Recognition of a Sulfitobacter Lrp/AsnC ligand-binding domain by an antibody Fv

The starting design is an antibody Fv set against the helices and loops of an Lrp/AsnC ligand-binding domain-containing protein from Sulfitobacter. Structures and effects on binding are all computed and await experimental testing.

Target: MSTCVFIQIRCTPGSTYRVAEAIALREIHSELYSTSGDFDLLMKLYIPAGEDVGVYINDKLLDIEGIERSLTTMTFKVF

Starting design: VH: QVQLKESGPGLVAPSQSLSITCTVSGFSVTDNRMHWVRQPPGKGLEWLGVIALMDIKAYNSALMSRLSINRDNSKSQVFLKLNSLQTDDTAIYYCARSDPYDDRGFDYWGQGTLVTVSA VL: DIQMTQSPASLSASVGETVTITCRASENVKKYLAWYQHKQGKSPQLLVYNANKLEEGVPSRFSGSGSGTQFSLKINSLQPEDFGSYYCQHTFSAPGTFGGGTKLEIK

The predicted pose of the binder on its target:
């Protein structure tokens, strides 16, 4: 019933661990990793059934200071 | 079927440590958020802390220097430890869960265990 | 920490009346607000989550409303089993703090 999504997060320079701690306090992720490349964090989370994906992410994630941009990847099938 | 049950010492002296065990059945303690809440006599509910997915922990800021929460999935148990006890730590202590996949409040609670801190 | 201010602290009402309990958050918690009933000698029971979603098995005479910083729990046509204490809790972030409670007593 819930929808699995992955979110890549780019943080302002020097803020990655502060952003990760803020995300942990929101208690929304099932997994959260620091990453190399154009993004600093990779998050796996489940959107509750009946929730609008965009609204949920905006409410729970995107007001955290230090997030410069994010990229959400929807999933369809588990192999 | 989902069940939670707290087991604590009952009576403890000041300056000692409190240890309470929450034993669960019907779900995995590592696949859920596990919370501790207490209620002092004649007062309201006070959230104490959580151990969440990947052992992420958060504590009530007023108690965080004295409080730790751990779990052991092989025993289906969550542990609360509160150090340097004072008489105002007397309360009924509850464990509760919240489902990370259903984004709700605390849907299942234990029956509670009374802990009295008295000289 | 986000403070939850709940009012009234106590309330007297008769069976059949409608009552409203309010809860104010010190910061915007969006819709992430839960209500609990707590009867003495029992564990708390979830009534409402996400401000207005009724938990399974809870009578429809309970309803929640509000968003942001202002929330209400309404109990229509009070029944004898509804007397006890009620708590709001934000579920937006840790720490998920509780309001101070409202004791609902029979008049």
């Amino acid at each position: 019933m819930s929808t699995c999504v992955f979110i890549q997060i780019r943080c302002t320079p020097g803020s990655t661990y502060r952003v990760a701690e803020a995300i942990a306090l929101r208690e929304i992720h099932s997994e959260l990793y620091s990453t190399s490349g154009d993004f600093d964090l990779l998050m796996k989370l489940y959107i509750p059934a009946g929730e609008d994906v965009g609204v949920y992410i905006n409410d729970k994630l995107l007001d955290i200071e230090g997030i410069e941009r994010s990229l959400t990847t929807m999933t369809f099938k588990v192999f | 079927q989902v069940q939670l049950k707290e087991s604590g010492p009952g009576l403890v002296a000041p300056s000692q440590s409190l240890s309470i065990t929450c034993t669960v059945s019907g779900f995995s303690v590592t696949d859920n958020r596990m919370h501790w809440v207490r209620q002092p006599p004649g007062k309201g509910l006070e959230w104490l802390g959580v151990i969440a997915l990947m052992d992420i922990k958060a504590y009530n800021s007023a108690l965080m220097s004295r409080l730790s929460i751990n779990r052991d999935n092989s025993k289906s148990q969550v542990f609360l430890k509160l150090n340097s006890l004072q008489t105002d730590d007397t309360a009924i202590y509850y464990c509760a869960r919240s489902d990370p996949y259903d984004d709700r409040g605390f849907d299942y609670w234990g029956q509670g265990t009374l802990v009295t801190v008295s000289a | 920490d986000i403070q939850m201010t709940q009012s009234p602290a106590s309330l007297s009402a008769s069976v059949g009346e409608t009552v409203t309990i309010t809860c104010r958050a010190s910061e915007n918690v969006k819709k992430y607000l839960a209500w609990y009933q707590h009867k003495q000698g029992k564990s708390p029971q979830l009534l409402v989550y996400n401000a207005n979603k009724l938990e399974e098995g809870v009578p429809s005479r309970f309803s929640g409303s509000g968003s942001g910083t202002q929330f209400s729990l309404k109990i229509n046509s009070l029944q004898p089993e509804d007397f006890g204490s009620y708590y709001c809790q934000h579920t937006f972030s840790a720490p998920g703090t509780f309001g101070g409670g409202t004791k609902l007593e029979i008049k």

With each chain numbered sequentially, the heavy chain lies along target Ala24 to Glu31 and reaches Tyr46, Pro48 and Tyr56. The light chain meets target Leu25, Arg26, Asp59 and Lys60 and forms salt bridges with Glu51 and Asp63. Each trial modifies the best design so far, called the template.

Introduced into the template, heavy-chain alanine 52 to isoleucine produces no net change in predicted binding. Alanine has no steady contact, and isoleucine only grazes target Ala24, Glu27 and His29. Alanine stays.

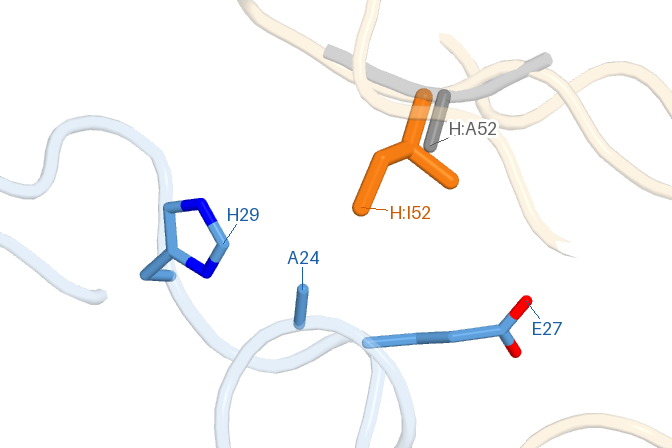
Heavy-chain alanine 52 to isoleucine near target Ala24, Glu27 and His29, with the old side chain gray, the new orange and the target blue. Here and below, any dashes link polar atoms that lie close in one sampled model; only those that persist from model to model count as bonds in the text.

Once heavy-chain arginine 33 to tyrosine, heavy-chain leucine 53 to glycine and light-chain phenylalanine 92 to leucine are made, the modeled interaction is undermined. Tyrosine packs on target Glu27 without arginine's hydrogen bond to its backbone. Glycine gives up target Ser30, and leucine loses the ring's packing on target Arg26 and Lys60. All three are discarded.

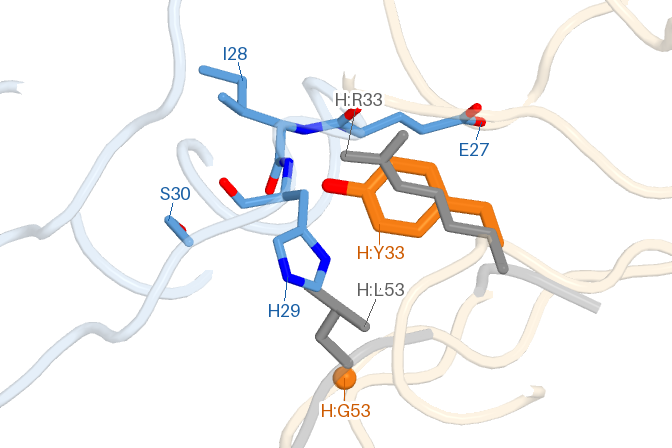
Heavy-chain arginine 33 to tyrosine and leucine 53 to glycine, with target Glu27 to Ser30.

With heavy-chain arginine 33 to tryptophan, heavy-chain isoleucine 56 to asparagine and light-chain lysine 31 to histidine, the binder is expected to bind far less tightly. Tryptophan covers target Glu27 and Ile28 but loses the backbone hydrogen bond. Asparagine trades packing for a hydrogen bond to target His29, and histidine reduces the salt bridge with target Glu51 to a hydrogen bond. Removing positive charges beside acids is plausibly costly, and the template stands.

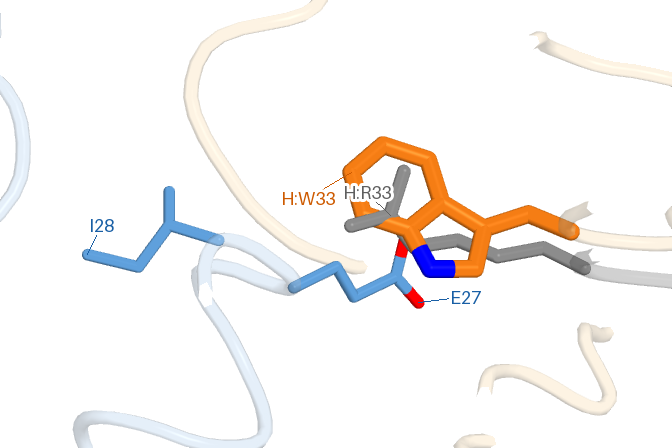
Heavy-chain arginine 33 to tryptophan, with target Glu27 and Ile28.

Heavy-chain aspartate 103 to serine, light-chain tyrosine 32 to leucine and light-chain serine 93 to threonine together produce a large predicted loss. The original residues rest on target Pro48 and Tyr56, Asp59 and Lys60, and Arg26, respectively. The discarded variant has no reliable modeled placement, so contacts cannot identify the cause.

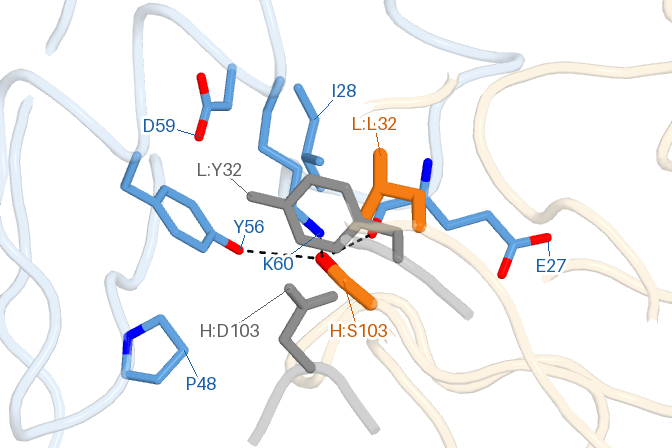
Heavy-chain aspartate 103 to serine and light-chain tyrosine 32 to leucine, with target Pro48, Tyr56, Asp59 and Lys60.

Once light-chain lysine 30 to asparagine is made, the predicted interaction weakens. Asparagine hydrogen-bonds to the backbone of target Asp59, but the salt bridge with target Asp63 disappears, as does light-chain Tyr32's packing on Asp59. The new bond apparently does not cover these losses, and lysine stays.

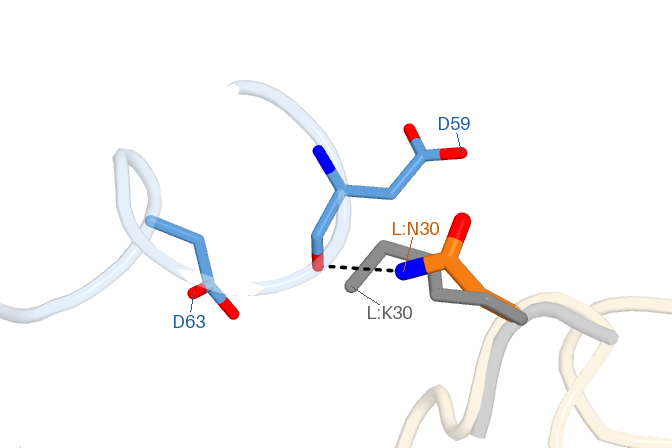
Light-chain lysine 30 to asparagine, with target Asp59 and Asp63.

With heavy-chain valine 50 to lysine, leucine 53 to isoleucine and tyrosine 101 to threonine, the binder is expected to bind less tightly. Lysine gains a salt bridge with target Glu27, but the other replacements give up packing on target Ser30 and Tyr46, which may outweigh it. None is kept.

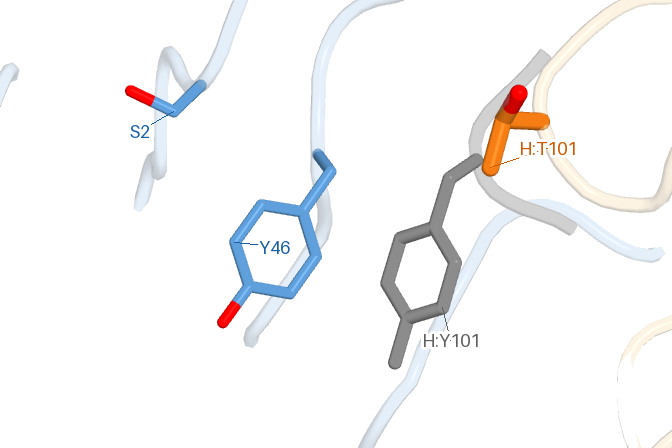
Heavy-chain tyrosine 101 to threonine, with target Ser2 and Tyr46.

Introduced into the template, light-chain phenylalanine 92 to threonine produces a large loss in predicted binding. Phenylalanine packs on target Arg26 and Lys60, whose long, positively charged side chains suit an aromatic face. With threonine the complex cannot be modeled with confidence, suggesting that the ring is an anchor. Phenylalanine stays.

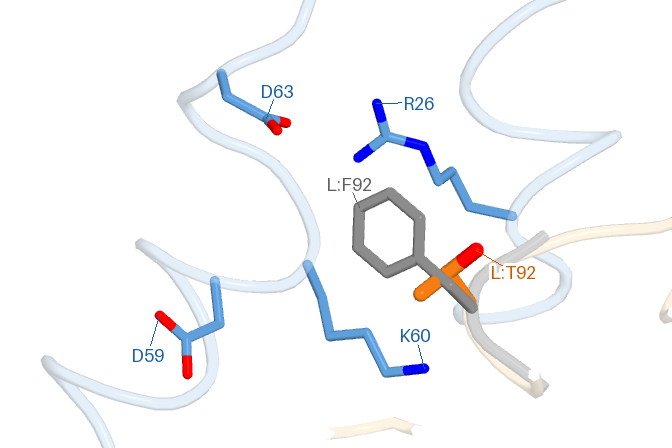
Light-chain phenylalanine 92 to threonine, with target Arg26, Asp59, Lys60 and Asp63.

Once heavy-chain isoleucine 56 to valine, aspartate 102 to threonine and arginine 104 to lysine are made, the modeled interaction is strengthened. Valine keeps target Ala24 but releases His29, while the other two make little or no contact. Any benefit may be indirect: heavy-chain Tyr101 gains packing on target Ser2 and a backbone hydrogen bond with Ala49, and light-chain Tyr32 hydrogen-bonds to target Asp59. This becomes the template.

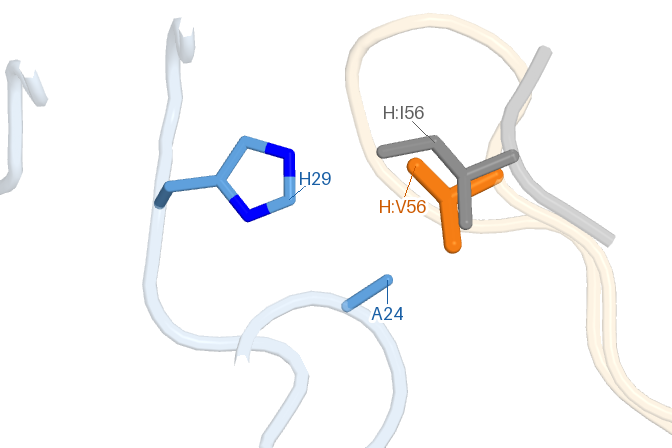
Heavy-chain isoleucine 56 to valine, with target Ala24 and His29.

With heavy-chain alanine 58 to valine, heavy-chain tyrosine 101 to aspartate and light-chain lysine 31 to glutamine, the binder is expected to bind much less tightly. Valine reaches target Leu25, and aspartate hydrogen-bonds to target Ser2 but abandons Tyr46. Glutamine forfeits the salt bridge with target Glu51. The set, probably ill suited in charge to this acid-rich site, is dropped.

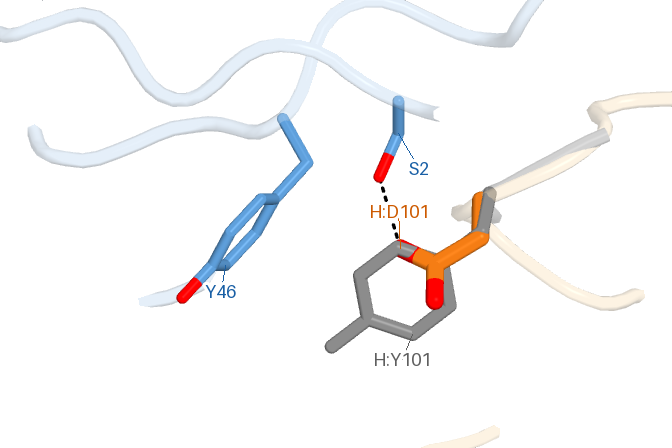
Heavy-chain tyrosine 101 to aspartate, with target Ser2 and Tyr46.

Heavy-chain serine 98 to lysine, heavy-chain tyrosine 101 to arginine and light-chain lysine 30 to histidine together produce a predicted gain. Lysine turns a noncontacting position into a salt bridge with target Glu27, which also gains a hydrogen bond from heavy-chain His35. Arginine both packs on and hydrogen-bonds to target Tyr46. Histidine hydrogen-bonds to target Asp59 and gives up Asp63, so that salt bridge appears dispensable here. All three enter the template.

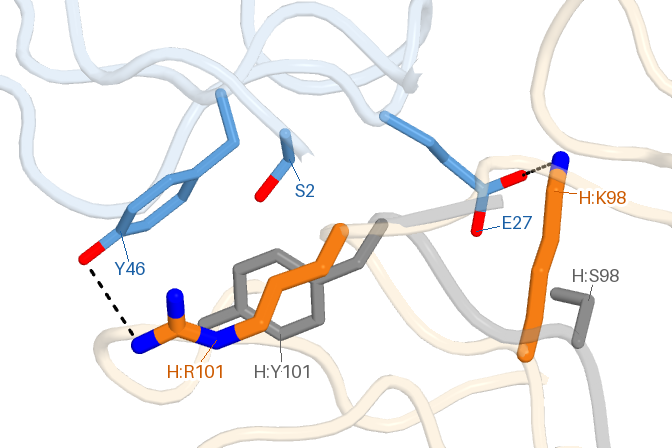
Heavy-chain tyrosine 101 to arginine and serine 98 to lysine, with target Ser2, Glu27 and Tyr46.

Once heavy-chain leucine 53 to glutamine, light-chain tyrosine 32 to isoleucine and light-chain phenylalanine 92 to histidine are made, the predicted interaction is severely undermined. Glutamine slips off target Ser30, isoleucine retains target Lys60 but loses Tyr56 and Asp59, and histidine only brushes target Arg26 and Asp59. The binder shifts, and heavy-chain Lys98 loses its salt bridge. The template is retained.

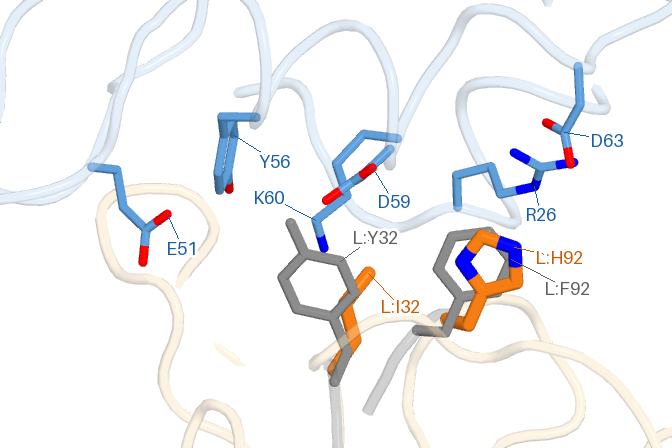
Light-chain tyrosine 32 to isoleucine and phenylalanine 92 to histidine, with target Arg26, Tyr56, Asp59 and Lys60.

With heavy-chain methionine 54 to tryptophan, heavy-chain threonine 102 to histidine and light-chain serine 93 to isoleucine, the binder is expected to bind far less tightly. Tryptophan lies on target Ala24 and Leu32 instead of Glu31 and Tyr33. Histidine has no steady contact, and isoleucine keeps target Arg26. Heavy-chain Arg33 loses its bonds to the backbones of target Glu27 and His29, perhaps displaced by the added bulk. None is kept.

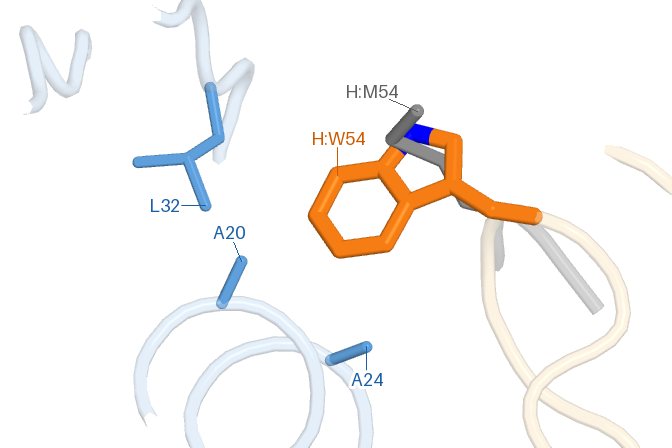
Heavy-chain methionine 54 to tryptophan, with target Ala20, Ala24 and Leu32 and the old binder laid onto the new pose.

Introduced into the template, heavy-chain histidine 35 to valine produces a loss in predicted binding. Valine cannot supply histidine's hydrogen bond to target Glu27, which probably needs polar partners where the binder covers it. Histidine stays.

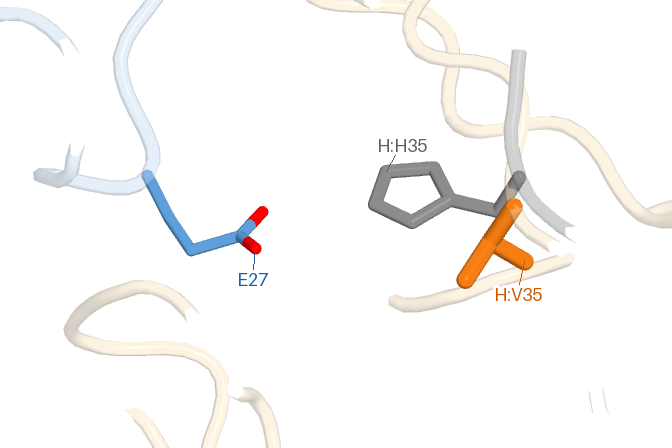
Heavy-chain histidine 35 to valine, with target Glu27.

Once heavy-chain alanine 52 to isoleucine is made in the current template, the modeled interaction is strengthened. Isoleucine now packs on target Ala24 and Leu25, a good nonpolar match, and heavy-chain Pro100 gains target Ile28, although contacts with target Ser30 and Glu31 lapse. The intervening replacements presumably let this once neutral side chain fit. It joins the template.

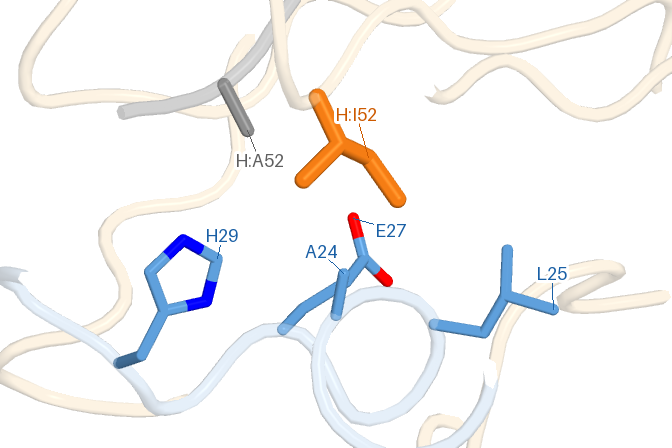
Heavy-chain alanine 52 to isoleucine, with target Ala24, Leu25, Glu27 and His29.

With heavy-chain aspartate 103 to tyrosine, light-chain lysine 53 to leucine and light-chain serine 93 to lysine, the binder is expected to bind much less tightly. Tyrosine packs widely on target Ile28, Tyr46, Pro48 and Tyr56, but sacrifices aspartate's salt bridge with Lys60 and hydrogen bond to Tyr56. Leucine loses a faint contact with target Glu51, and lysine places a positive charge beside target Arg26. Extra packing seemingly cannot offset poorer charge pairing, and the set is dropped.

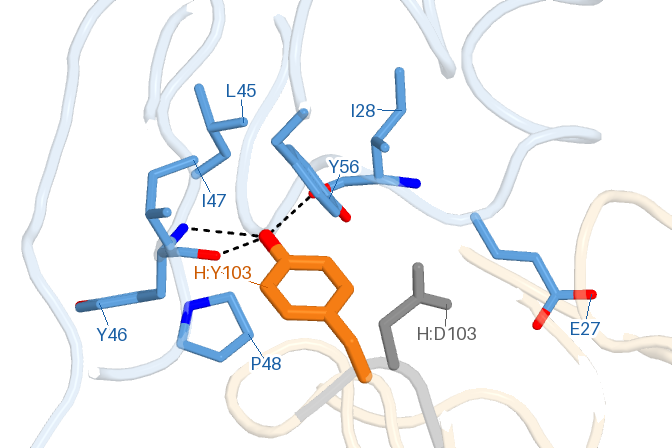
Heavy-chain aspartate 103 to tyrosine, with target Ile28, Tyr46, Pro48 and Tyr56.

Heavy-chain proline 100 to alanine, light-chain phenylalanine 92 to asparagine and light-chain alanine 94 to glycine together produce a large predicted loss. The original residues engage target Ile28, Arg26 and Lys60, and Leu25, respectively. No dependable arrangement emerges, and the template stands. Loss of the ring or looser loops could be responsible.

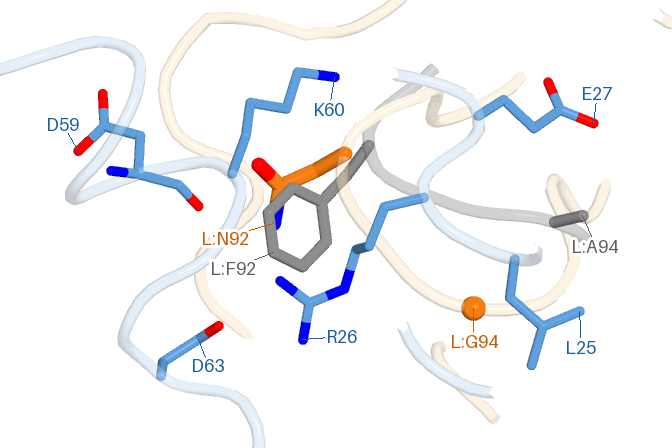
Light-chain phenylalanine 92 to asparagine and alanine 94 to glycine, with target Leu25, Arg26 and Lys60.

The best design carries heavy-chain Ile52, Val56, Lys98, Arg101, Thr102 and Lys104 with light-chain His30. Its interface is modeled with confidence, and it is predicted to bind far better than the starting design.

Final design: VH: QVQLKESGPGLVAPSQSLSITCTVSGFSVTDNRMHWVRQPPGKGLEWLGVIILMDVKAYNSALMSRLSINRDNSKSQVFLKLNSLQTDDTAIYYCARKDPRTDKGFDYWGQGTLVTVSA VL: DIQMTQSPASLSASVGETVTITCRASENVHKYLAWYQHKQGKSPQLLVYNANKLEEGVPSRFSGSGSGTQFSLKINSLQPEDFGSYYCQHTFSAPGTFGGGTKLEIK

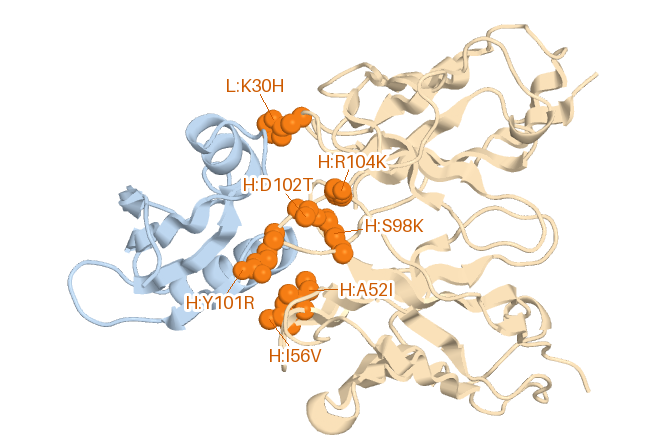
The final complex, with the target pale blue, the binder pale orange and side chains that differ from the start as orange spheres.

The predictions favor positive and hydrogen-bonding side chains around target Glu27 and His29, supplied by heavy-chain Arg33, His35 and Lys98. They favor aliphatic heavy-chain Ile52 and Val56 on the target helix at Ala24 and Leu25, and a long heavy-chain residue 101 on target Tyr46. Light-chain Phe92 against target Arg26 and Lys60 appears central, supported by light-chain Tyr32 across target Tyr56, Asp59 and Lys60. Favored charge pairs join light-chain Lys31 to target Glu51 and heavy-chain Asp103 to target Lys60.

Single replacements argue most directly for keeping light-chain Phe92 and heavy-chain His35, and against asparagine at light-chain position 30. Combined trials caution, less conclusively, against aromatic residues at heavy-chain positions 33, 54 and 103, and against positive charge beside target Arg26.